The target was a response regulator transcription factor from Streptomyces kaniharaensis.

Target sequence: MVTLTSRQQQILRLVAEGHTNAAIGRRLNITEQAAGSAVARLLAKLGARDRANLVHIAHQHRLLTHVECGTHNGYRRHQKRREPACTDCREAERIHSAIRRAQTRRAA

Starting antibody Fv (heavy chain H: and light chain L:, each numbered sequentially; target residues carry no prefix): VH: QVQLQESGPGLVKPSETLSLTCTVSGGSVNSDESSWIRQPPGKGLEWIGYISAIEFTSYNPSLRSRVTISVDTSKNQFSLKLSSVTAADTAVYYCARLAEDDDNPFGIRVIWGQGTMVTVSS VL: DIQMTQSPSSLSASVGDRVTITCQASQDIGNLLNWYQQKPGKAPKLLIYDASNLQTGVPSRFSGSGSGTDFTFTISSLQPEDIATYYCQQFYNLTWTFGLGTKVDIK

Backbone model:
């Protein structure tokens, strides 16, 4: 199974969502050139010819599904697809809810 | 960290196949791209090829017909085979990996093995 | 196939001199170029990545610039420990190519 770092997963997700290197740079608070170099290194890591091929390879290896797992947004995406949430997404939602409850008690 | 160690025969006969192994420790062989580079005595660095995390291979065009790079995840190793060797293939052979810099999340490190001398001689 | 033309092949300079090495790529490679230092009997050491970024732990007298096809590596004030051979290396389009190297010596 191919393993991506957290940073590589962030870059992959943003590429798959159609963001330019400039937009990736703004979202991650890095330069456009740094984003471009990070995308180029991810292409090399996965043997992808270009960004479209990268997204195709990522789907073949289920790397985009894993990028969305373990987050509140991943939990909501399972709900939108009317499918069971994975273990990581259920744990992330449990933690998210606990934080919200703690914040509500402080405000009250 | 990740460390690399080349191993294999130091002497190979002409027309035979040169076979080297690089053992990865402190990390997984399939987490990053893995490369072979060589340097003939007194000459510059020559890239041989790399194998990606999904086992995609890319080779130096001048060597491609003779080169195979492969991975064995059960042994945490990647390997080089170079067929039909001649004296021109005498060189120090390095394995290398490109990794993210632990201290700079958009920086890199290139991790090199110590190199192993392979002599092609009768 | 991307070729890298590195020059000069060798140079001698005095301690404190500014040293400049160039690489020219046979096609536009953006900023996808690294610079390495290699001392005799040792594996190469990465100094500059992505044309201009100084690797962690590398002295600030080393720098790189350029994009596209023309790249420059500079040592602002040459030190005795900088005696080595320097290589550029492109990594565009899933291949690597090293320049032929520049041997730097002290007069």
């Amino acid at each position: 199974m191919v393993t991506l770092t957290s940073r590589q997963q962030q870059i992959l997700r943003l590429v798959a969502e159609g963001h330019t290197n400039a937009a990736i740079g703004r979202r991650l608070n890095i330069t456009e050139q740094a984003a471009g170099s990070a995308v180029a290194r991810l292409l090399a890591k996965l043997g992808a010819r270009d960004r479209a091929n990268l997204v195709h390879i990522a789907h073949q290896h289920r790397l985009l599904t894993h990028v969305e797992c373990g987050t509140h947004n991943g939990y909501r995406r399972h709900q939108k697809r009317r499918e069971p949430a994975c273990t990581d997404c259920r744990e992330a939602e449990r933690i998210h809810s606990a934080i919200r409850r703690a914040q509500t008690r402080r405000a009250a | 960290q990740v460390q690399l160690q080349e191993s294999g025969p130091g002497l190979v006969k002409p027309s035979e196949t040169l076979s080297l192994t690089c053992t990865v420790s402190g990390g997984s062989v399939n987490s990053d791209e893995s490369s072979w580079i060589r340097q003939p005595p007194g000459k510059g660095l020559e890239w041989i090829g790399y194998i990606s995390a999904i086992e995609f291979t890319s080779y130096n065009p001048s060597l491609r017909s003779r080169v195979t790079i492969s991975v064995d995840t059960s042994k945490n190793q990647f390997s080089l085979k170079l067929s039909s060797v001649t004296a021109a293939d005498t060189a120090v052979y390095y394995c290398a990996r490109l990794a993210e810099d632990d201290d700079n999340p958009f920086g890199i490190r290139v991790i090199w093995g110590q190199g192993t001398m392979v002599t092609v001689s009768s | 196939d991307i070729q890298m033309t590195q020059s000069p092949s060798s140079l001698s300079a005095s301690v404190g001199d500014r040293v400049t090495i160039t690489c020219q790529a046979s096609q536009d490679i953006g900023n996808l170029l690294n610079w390495y230092q290699q001392k005799p009997g040792k594996a190469p050491k990465l100094l500059i990545y992505d044309a201009s970024n100084l690797q962690t732990g590398v002295p600030s007298r080393f720098s790189g610039s350029g994009s596209g096809t023309d790249f420059t590596f500079t040592i602002s004030s040459l030190q005795p420990e900088d005696i080595a051979t320097y290589y550029c290396q492109q990594f565009y389009n899933l291949t690597w190519t090293f320049g032929l190297g520049t041997k730097v010596d002290i007069k």

All structures and effects on binding were computed predictions, plausible perhaps, but never measured.

## Mutant 1

Valine in place of H:Ile54 was combined with arginine in place of L:Gly30. The isoleucine had packed against target residues Val2, Leu46 and His61, whereas the glycine had made no lasting contact. Given these substitutions, the mutant was expected to surpass the starting design in binding, and both were carried forward. H:Val54 kept the same partners with a smaller side chain, and L:Arg30 grazed Asn21, Gly36 and Ala40. These contacts did not clearly explain the gain, and neither substitution could be credited alone.

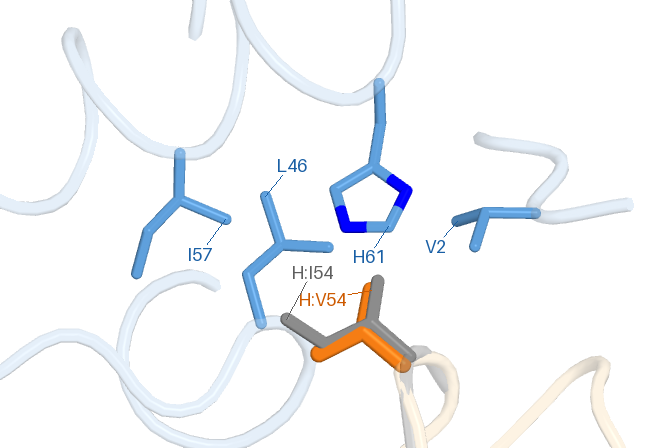
Valine (orange) in place of H:Ile54 (gray), with target Val2, Leu46, Ile57 and His61 in blue. Only one of the repeated predictions is pictured each time, with dashes for its possible hydrogen bonds; the discussion ignores those that don't recur across predictions.

## Mutant 2

The binder received histidine in place of H:Tyr50, which had rested on Ala44 and hydrogen-bonded to its backbone. What followed was a predicted impairment of binding relative to the best design so far. H:His50 made no stable contact, probably because the shorter side chain could not reach as far as the tyrosine hydroxyl.

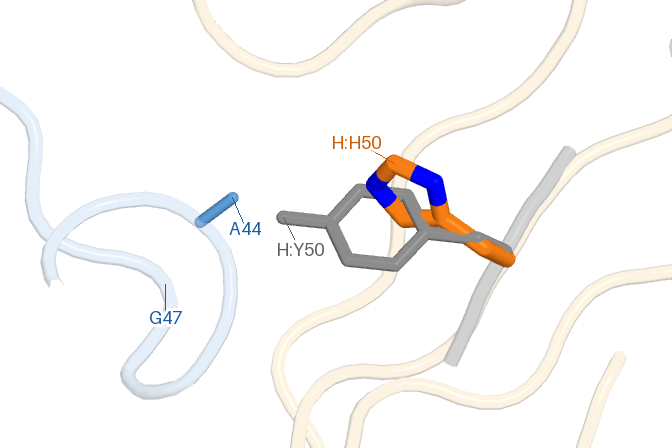
Histidine in place of H:Tyr50, with target Ala44 and Gly47.

## Mutant 3

Serine in place of H:Tyr50 was paired with glutamate in place of L:Asp50. The tyrosine had engaged Ala44, and the aspartate had formed a hydrogen bond to Ser37 and a salt bridge with Arg41. Carrying both, the binder was predicted to be far weaker than the best design so far. It could not be placed reliably on the target. Loss of the tyrosine plausibly contributed, and the longer glutamate may have misplaced an otherwise suitable charge.

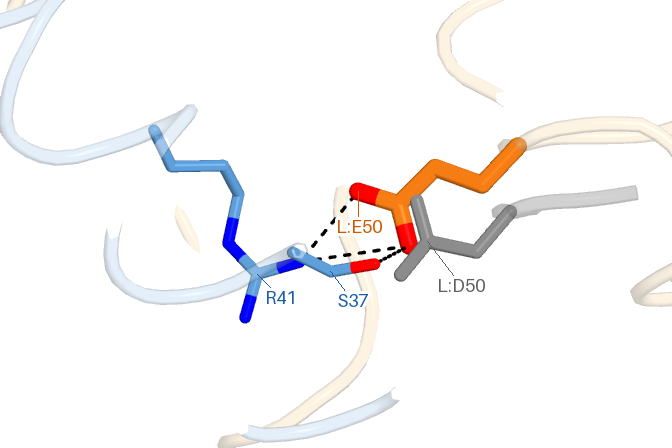
Glutamate in place of L:Asp50, with target Ser37 and Arg41.

## Mutant 4

Glutamate was introduced in place of H:Asp32, which had only brushed Lys45 in the best design so far. The computed outcome was a binder on par with that design, and the substitution was not kept. H:Glu32 formed a salt bridge with Lys45, but the cost of desolvating and ordering two flexible side chains may have offset it.

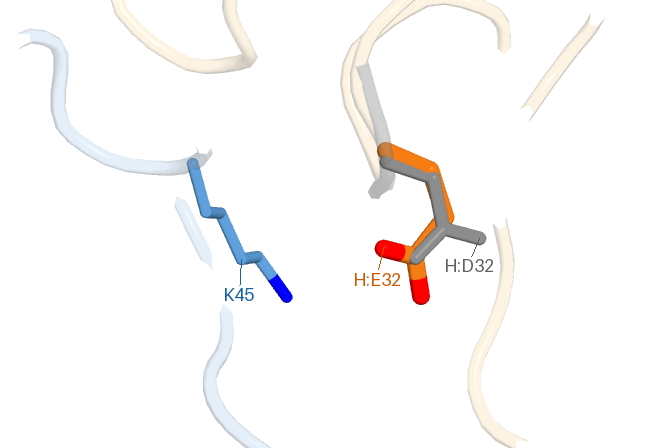
Glutamate in place of H:Asp32, with target Lys45.

## Mutant 5

Threonine was put in place of L:Leu94, a CDR-L3 residue that had lain against Leu43, Ala44 and Ala48. With this substitution, the modelled binder appeared to bind less tightly than the best design so far. L:Thr94 retained only a glancing contact with Ala48, although L:Asn31 gained packing on Gln33. The shorter, more polar side chain probably covered this hydrophobic patch poorly.

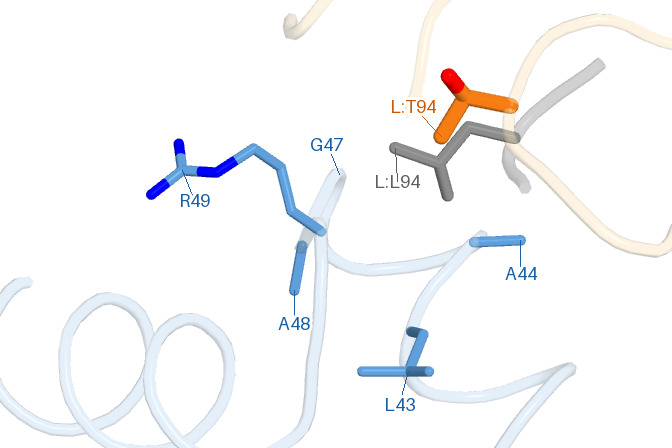
Threonine in place of L:Leu94, with target Leu43, Ala44, Gly47, Ala48 and Arg49.

## Mutant 6

Aspartate in place of H:Ser52 accompanied serine in place of L:Asp50. H:Ser52 had lightly touched the stretch from Ala44 to Gly47, and L:Asp50 had bonded to Ser37 and Arg41. Given this pair, the mutant was expected to fall far short of the best design so far in binding. No dependable pose emerged. Placing a carboxylate near backbone carbonyls at a helix end and removing the charge opposite Arg41 were both plausible causes.

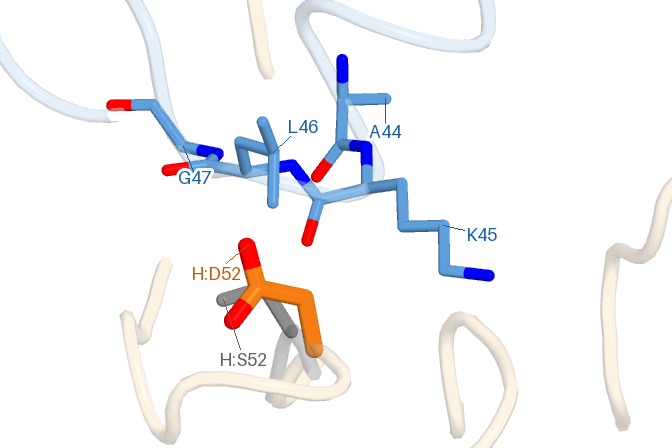
Aspartate in place of H:Ser52, superposed on the earlier design's pose, with target Ala44 to Gly47.

## Mutant 7

The binder was changed by tyrosine in place of L:Asn31, a CDR-L1 residue that had hydrogen-bonded to Ser37. No net effect on predicted binding followed, and the best design so far stood. L:Tyr31 packed against Gln33 instead, while H:Tyr50 lost its packing on Ala44. The new aromatic contact may have roughly balanced the losses.

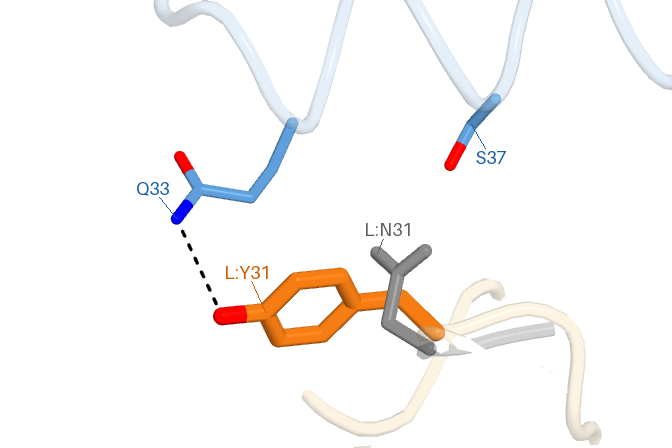
Tyrosine in place of L:Asn31, with target Gln33 and Ser37.

## Mutant 8

Proline was introduced in place of L:Thr95, a CDR-L3 residue with no persistent target contact. Carrying it, the binder was predicted to be stronger than the best design so far, and the proline was retained. L:Pro95 made no persistent contact either, but neighboring L:Trp96 now packed on Ala44, while H:Tyr50 and L:Leu94 ceased to. Because proline restricts the backbone, the benefit may have come from a better-shaped or stiffer loop.

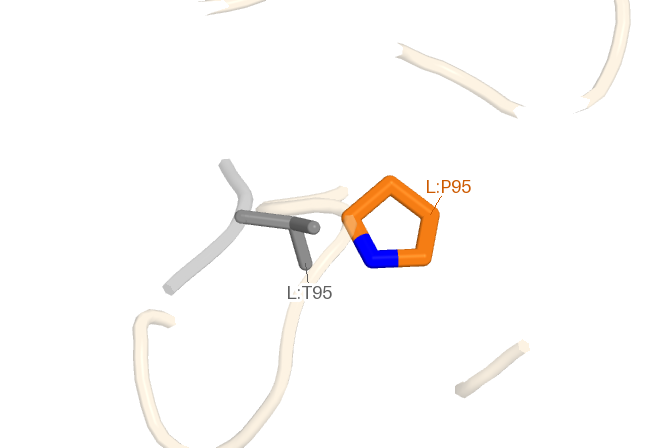
Proline in place of L:Thr95, with no target residue near enough to show.

## Mutant 9

Isoleucine in place of H:Phe56 was combined with proline in place of H:Ile108. The phenylalanine, in CDR-H2, had lain on Gly47, and H:Ile108, in CDR-H3, against Arg41. With both substitutions, the modelled binder appeared to bind more tightly than the best design so far, and both were carried forward.

H:Ile56 reached Ile57 as well as Gly47, whereas H:Pro108 had no lasting contact. H:Ser52 gained a hydrogen bond to the Leu46 backbone, H:Tyr50 exchanged its hydrogen bond for packing on Ala44 and Gly47, and H:Phe106 lost its packing on Arg7 and Ile30. Closer seating of CDR-H2 may have outweighed the losses in CDR-H3, although neither substitution was tested alone.

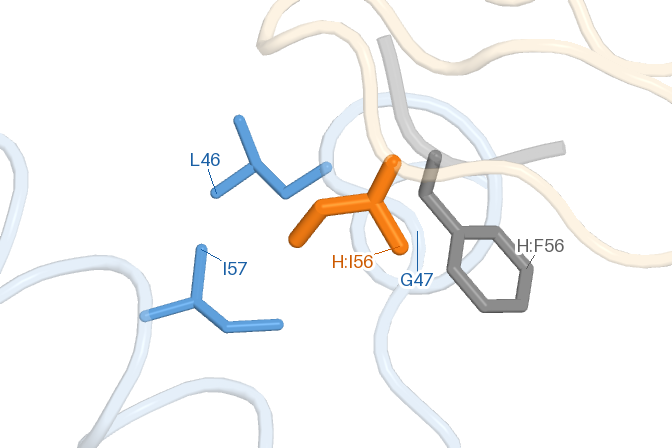
Isoleucine in place of H:Phe56, with target Leu46, Gly47 and Ile57.

## Mutant 10

Asparagine was put in place of L:Asp50, the partner of Ser37 and Arg41. The computed outcome was a binder likely looser than the best design so far. L:Asn50 lost the salt bridge and merely grazed Ser37, and H:Asp101 lost its contacts with Gln8 and Arg41. New contacts between H:Asn30 and Met1, and a salt bridge between H:Asp32 and Lys45, apparently did not compensate. Since asparagine is nearly the same size as aspartate, the missing negative charge was the likely cause.

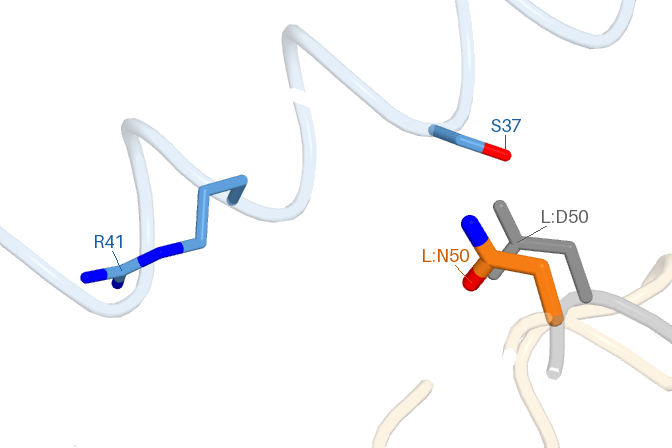
Asparagine in place of L:Asp50, with target Ser37 and Arg41.

## Mutant 11

Glycine in place of H:Ser52 was paired with serine in place of L:Arg30. H:Ser52 had packed on Leu46 and hydrogen-bonded to its backbone, while the arginine had skimmed Asn21 and Gly36. Given these substitutions, binding was expected to fall far short of the best design so far. H:Gly52 only brushed Ala44 to Gly47, and L:Ser30 only Gln33. Although L:Ser67 gained a hydrogen bond to Gln33, H:Asp101 lost its bond to Gln8, and H:Arg109 approached the like-charged Arg41. Loss of the H:Ser52 hydroxyl and this repulsion could both have contributed.

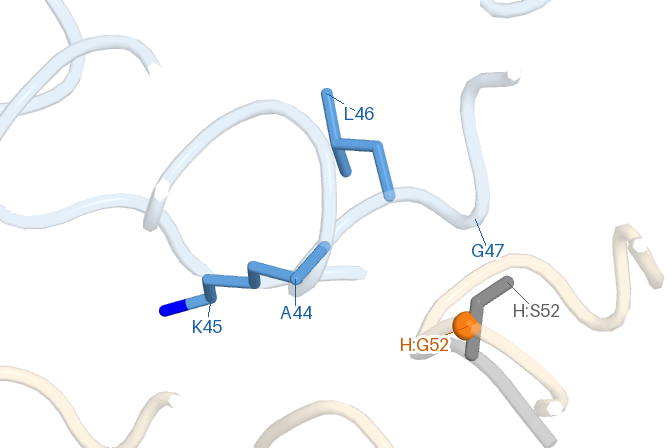
Glycine in place of H:Ser52, with target Ala44 to Gly47.

## Mutant 12

The binder received asparagine in place of H:Asp101 and threonine in place of L:Asp50. H:Asp101 had made a backbone hydrogen bond to Gln8 and leaned on Arg41, while L:Asp50 had held Ser37 and Arg41. What followed was a large predicted impairment relative to the best design so far.

The pose shifted, leaving H:Asn101 in faint contact with Thr5 and L:Thr50 without a stable partner. H:Asn30 engaged Met1 and H:Asp32 bridged to Lys45, but packing was lost between H:Ala53 and Lys45, L:Asn31 and Gln33, and L:Leu32 and Ala40. Removing two acidic groups near Arg41 probably unsettled the whole interface.

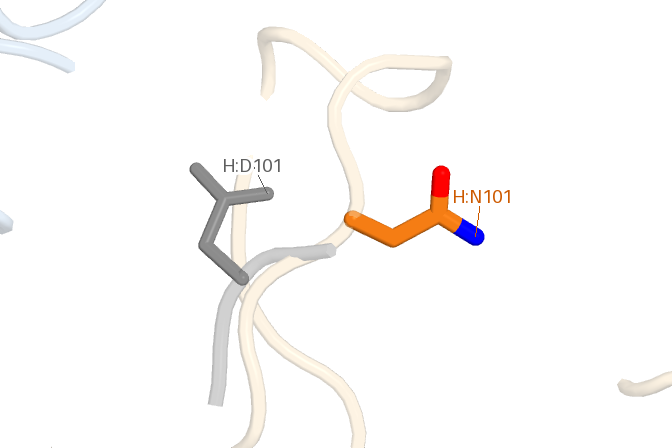
Asparagine in place of H:Asp101, with the earlier binder superposed on the new pose and no target residue near enough to show.

## Mutant 13

Aspartate in place of H:Ser52 was combined with valine in place of H:Ala99. The serine had bonded to the Leu46 backbone, and the alanine had lightly touched Arg41 and Ala44. Carrying both, the binder was predicted to be far weaker than the best design so far. Its pose was too uncertain to assign contacts. The resemblance to mutant 6 suggested that aspartate suited this position poorly, although it was never isolated and the bulkier valine may also have crowded the interface.

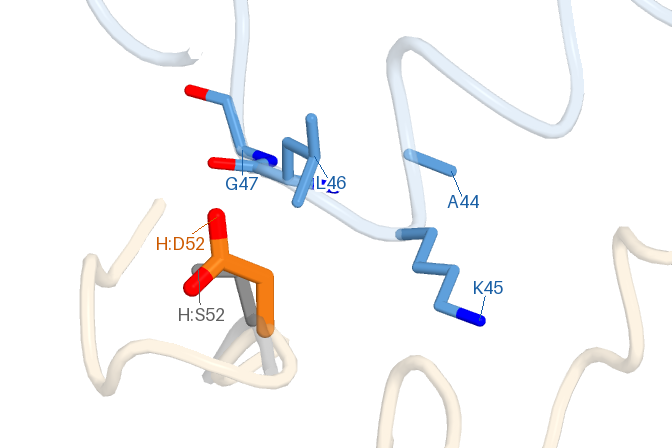
Aspartate in place of H:Ser52, overlaid on the earlier design's pose, with target Ala44 to Gly47.

## Mutant 14

Alanine in place of H:Ser52, the partner of Leu46, accompanied glycine in place of H:Ala99, which had bordered Arg41 and Ala44. The computed outcome was a binder far looser than the best design so far. H:Ala52 still packed on Leu46 but lacked the hydrogen bond, and H:Gly99 only grazed Arg41. H:Glu33 gained packing on Ala44, while H:Ile56 lost Gly47 and H:Asp101 lost Gln8 and Arg41. The missing hydroxyl, a more flexible CDR-H3, or both may have been responsible.

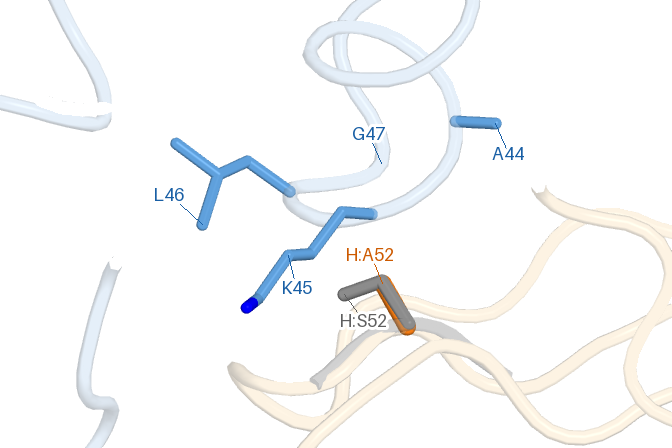
Alanine in place of H:Ser52, with target Ala44 to Gly47.

## Mutant 15

Histidine was introduced in place of L:Asn31, which by then rested against Gln33. With it, the modelled binder appeared to bind about as tightly as the best design so far, and the substitution was not adopted. L:His31 kept the packing and added a hydrogen bond to the Gln33 backbone. Together with mutant 7, this suggested a tolerant position where new contacts brought little.

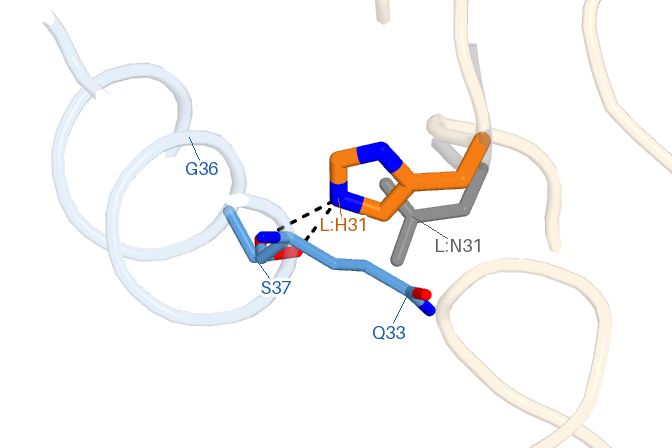
Histidine in place of L:Asn31, with target Gln33, Gly36 and Ser37.

## Mutant 16

Glutamine in place of H:Asp101 was paired with aspartate in place of L:Phe91. H:Asp101 had contacted Gln8 and Arg41, and the phenylalanine had covered Ala40 and Arg41. Given this pair, the mutant was expected to bind far less well than the best design so far. H:Gln101 just reached Thr5, L:Asp91 found no lasting partner, and L:Leu32 lost Ala40, although H:Asn30 gained a bond to the Met1 backbone. A carboxylate at the new position apparently could not make up for the lost aromatic packing and CDR-H3 contacts.

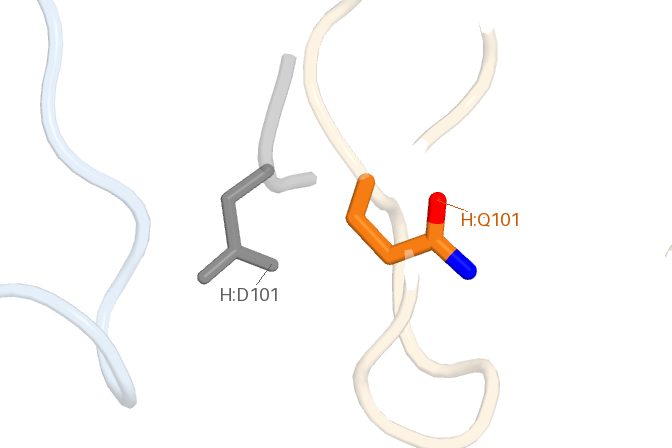
Glutamine in place of H:Asp101, with the earlier binder superposed on the new pose and no target residue near enough to show.

## Final design

The best design overall was mutant 9, which was predicted to bind far better than the starting antibody and had a confidently modelled interface. It carried H:Val54, H:Ile56, H:Pro108, L:Arg30 and L:Pro95.

Final sequence: VH: QVQLQESGPGLVKPSETLSLTCTVSGGSVNSDESSWIRQPPGKGLEWIGYISAVEITSYNPSLRSRVTISVDTSKNQFSLKLSSVTAADTAVYYCARLAEDDDNPFGPRVIWGQGTMVTVSS VL: DIQMTQSPSSLSASVGDRVTITCQASQDIRNLLNWYQQKPGKAPKLLIYDASNLQTGVPSRFSGSGSGTDFTFTISSLQPEDIATYYCQQFYNLPWTFGLGTKVDIK

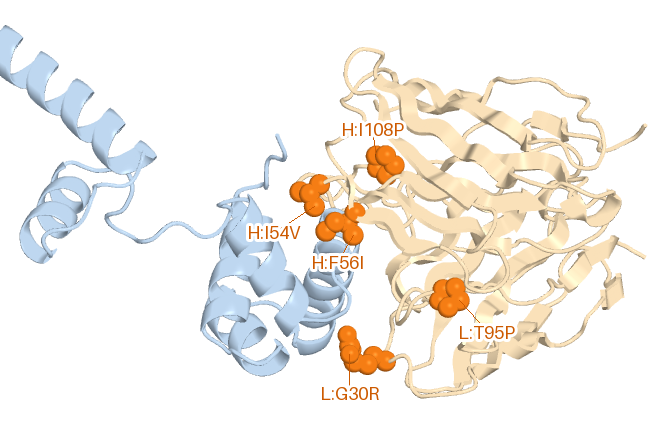
The final complex, with the target pale blue, the binder pale orange and the side chains that differ from the start as orange spheres.

The predictions favored a binder that held two neighboring sites. On the helix bearing Ser37, Ala40 and Arg41, they favored a short acidic side chain at L:Asp50, supported by H:Asp101 and by hydrophobic packing from L:Leu32 and L:Phe91. Where that helix ran into a loop, from Ala44 to Gly47, they favored a small hydrogen-bonding residue at H:Ser52, with the aromatic rings of H:Tyr50 and L:Trp96 over Ala44. Beside these, H:Ala53 bonded backbone to backbone with Lys45, and the branched aliphatic H:Val54 and H:Ile56 covered Val2, Leu46, Ile57 and His61. Proline suited L:95 without directly engaging the target.

The predictions argued against neutralizing L:Asp50, shortening H:Tyr50 or making L:Leu94 small and polar. Every mutant that replaced H:Ser52 or H:Asp101 was also predicted to bind far worse, although each carried a second substitution. An added salt bridge at H:32 or hydrogen bond at L:31 brought no predicted gain.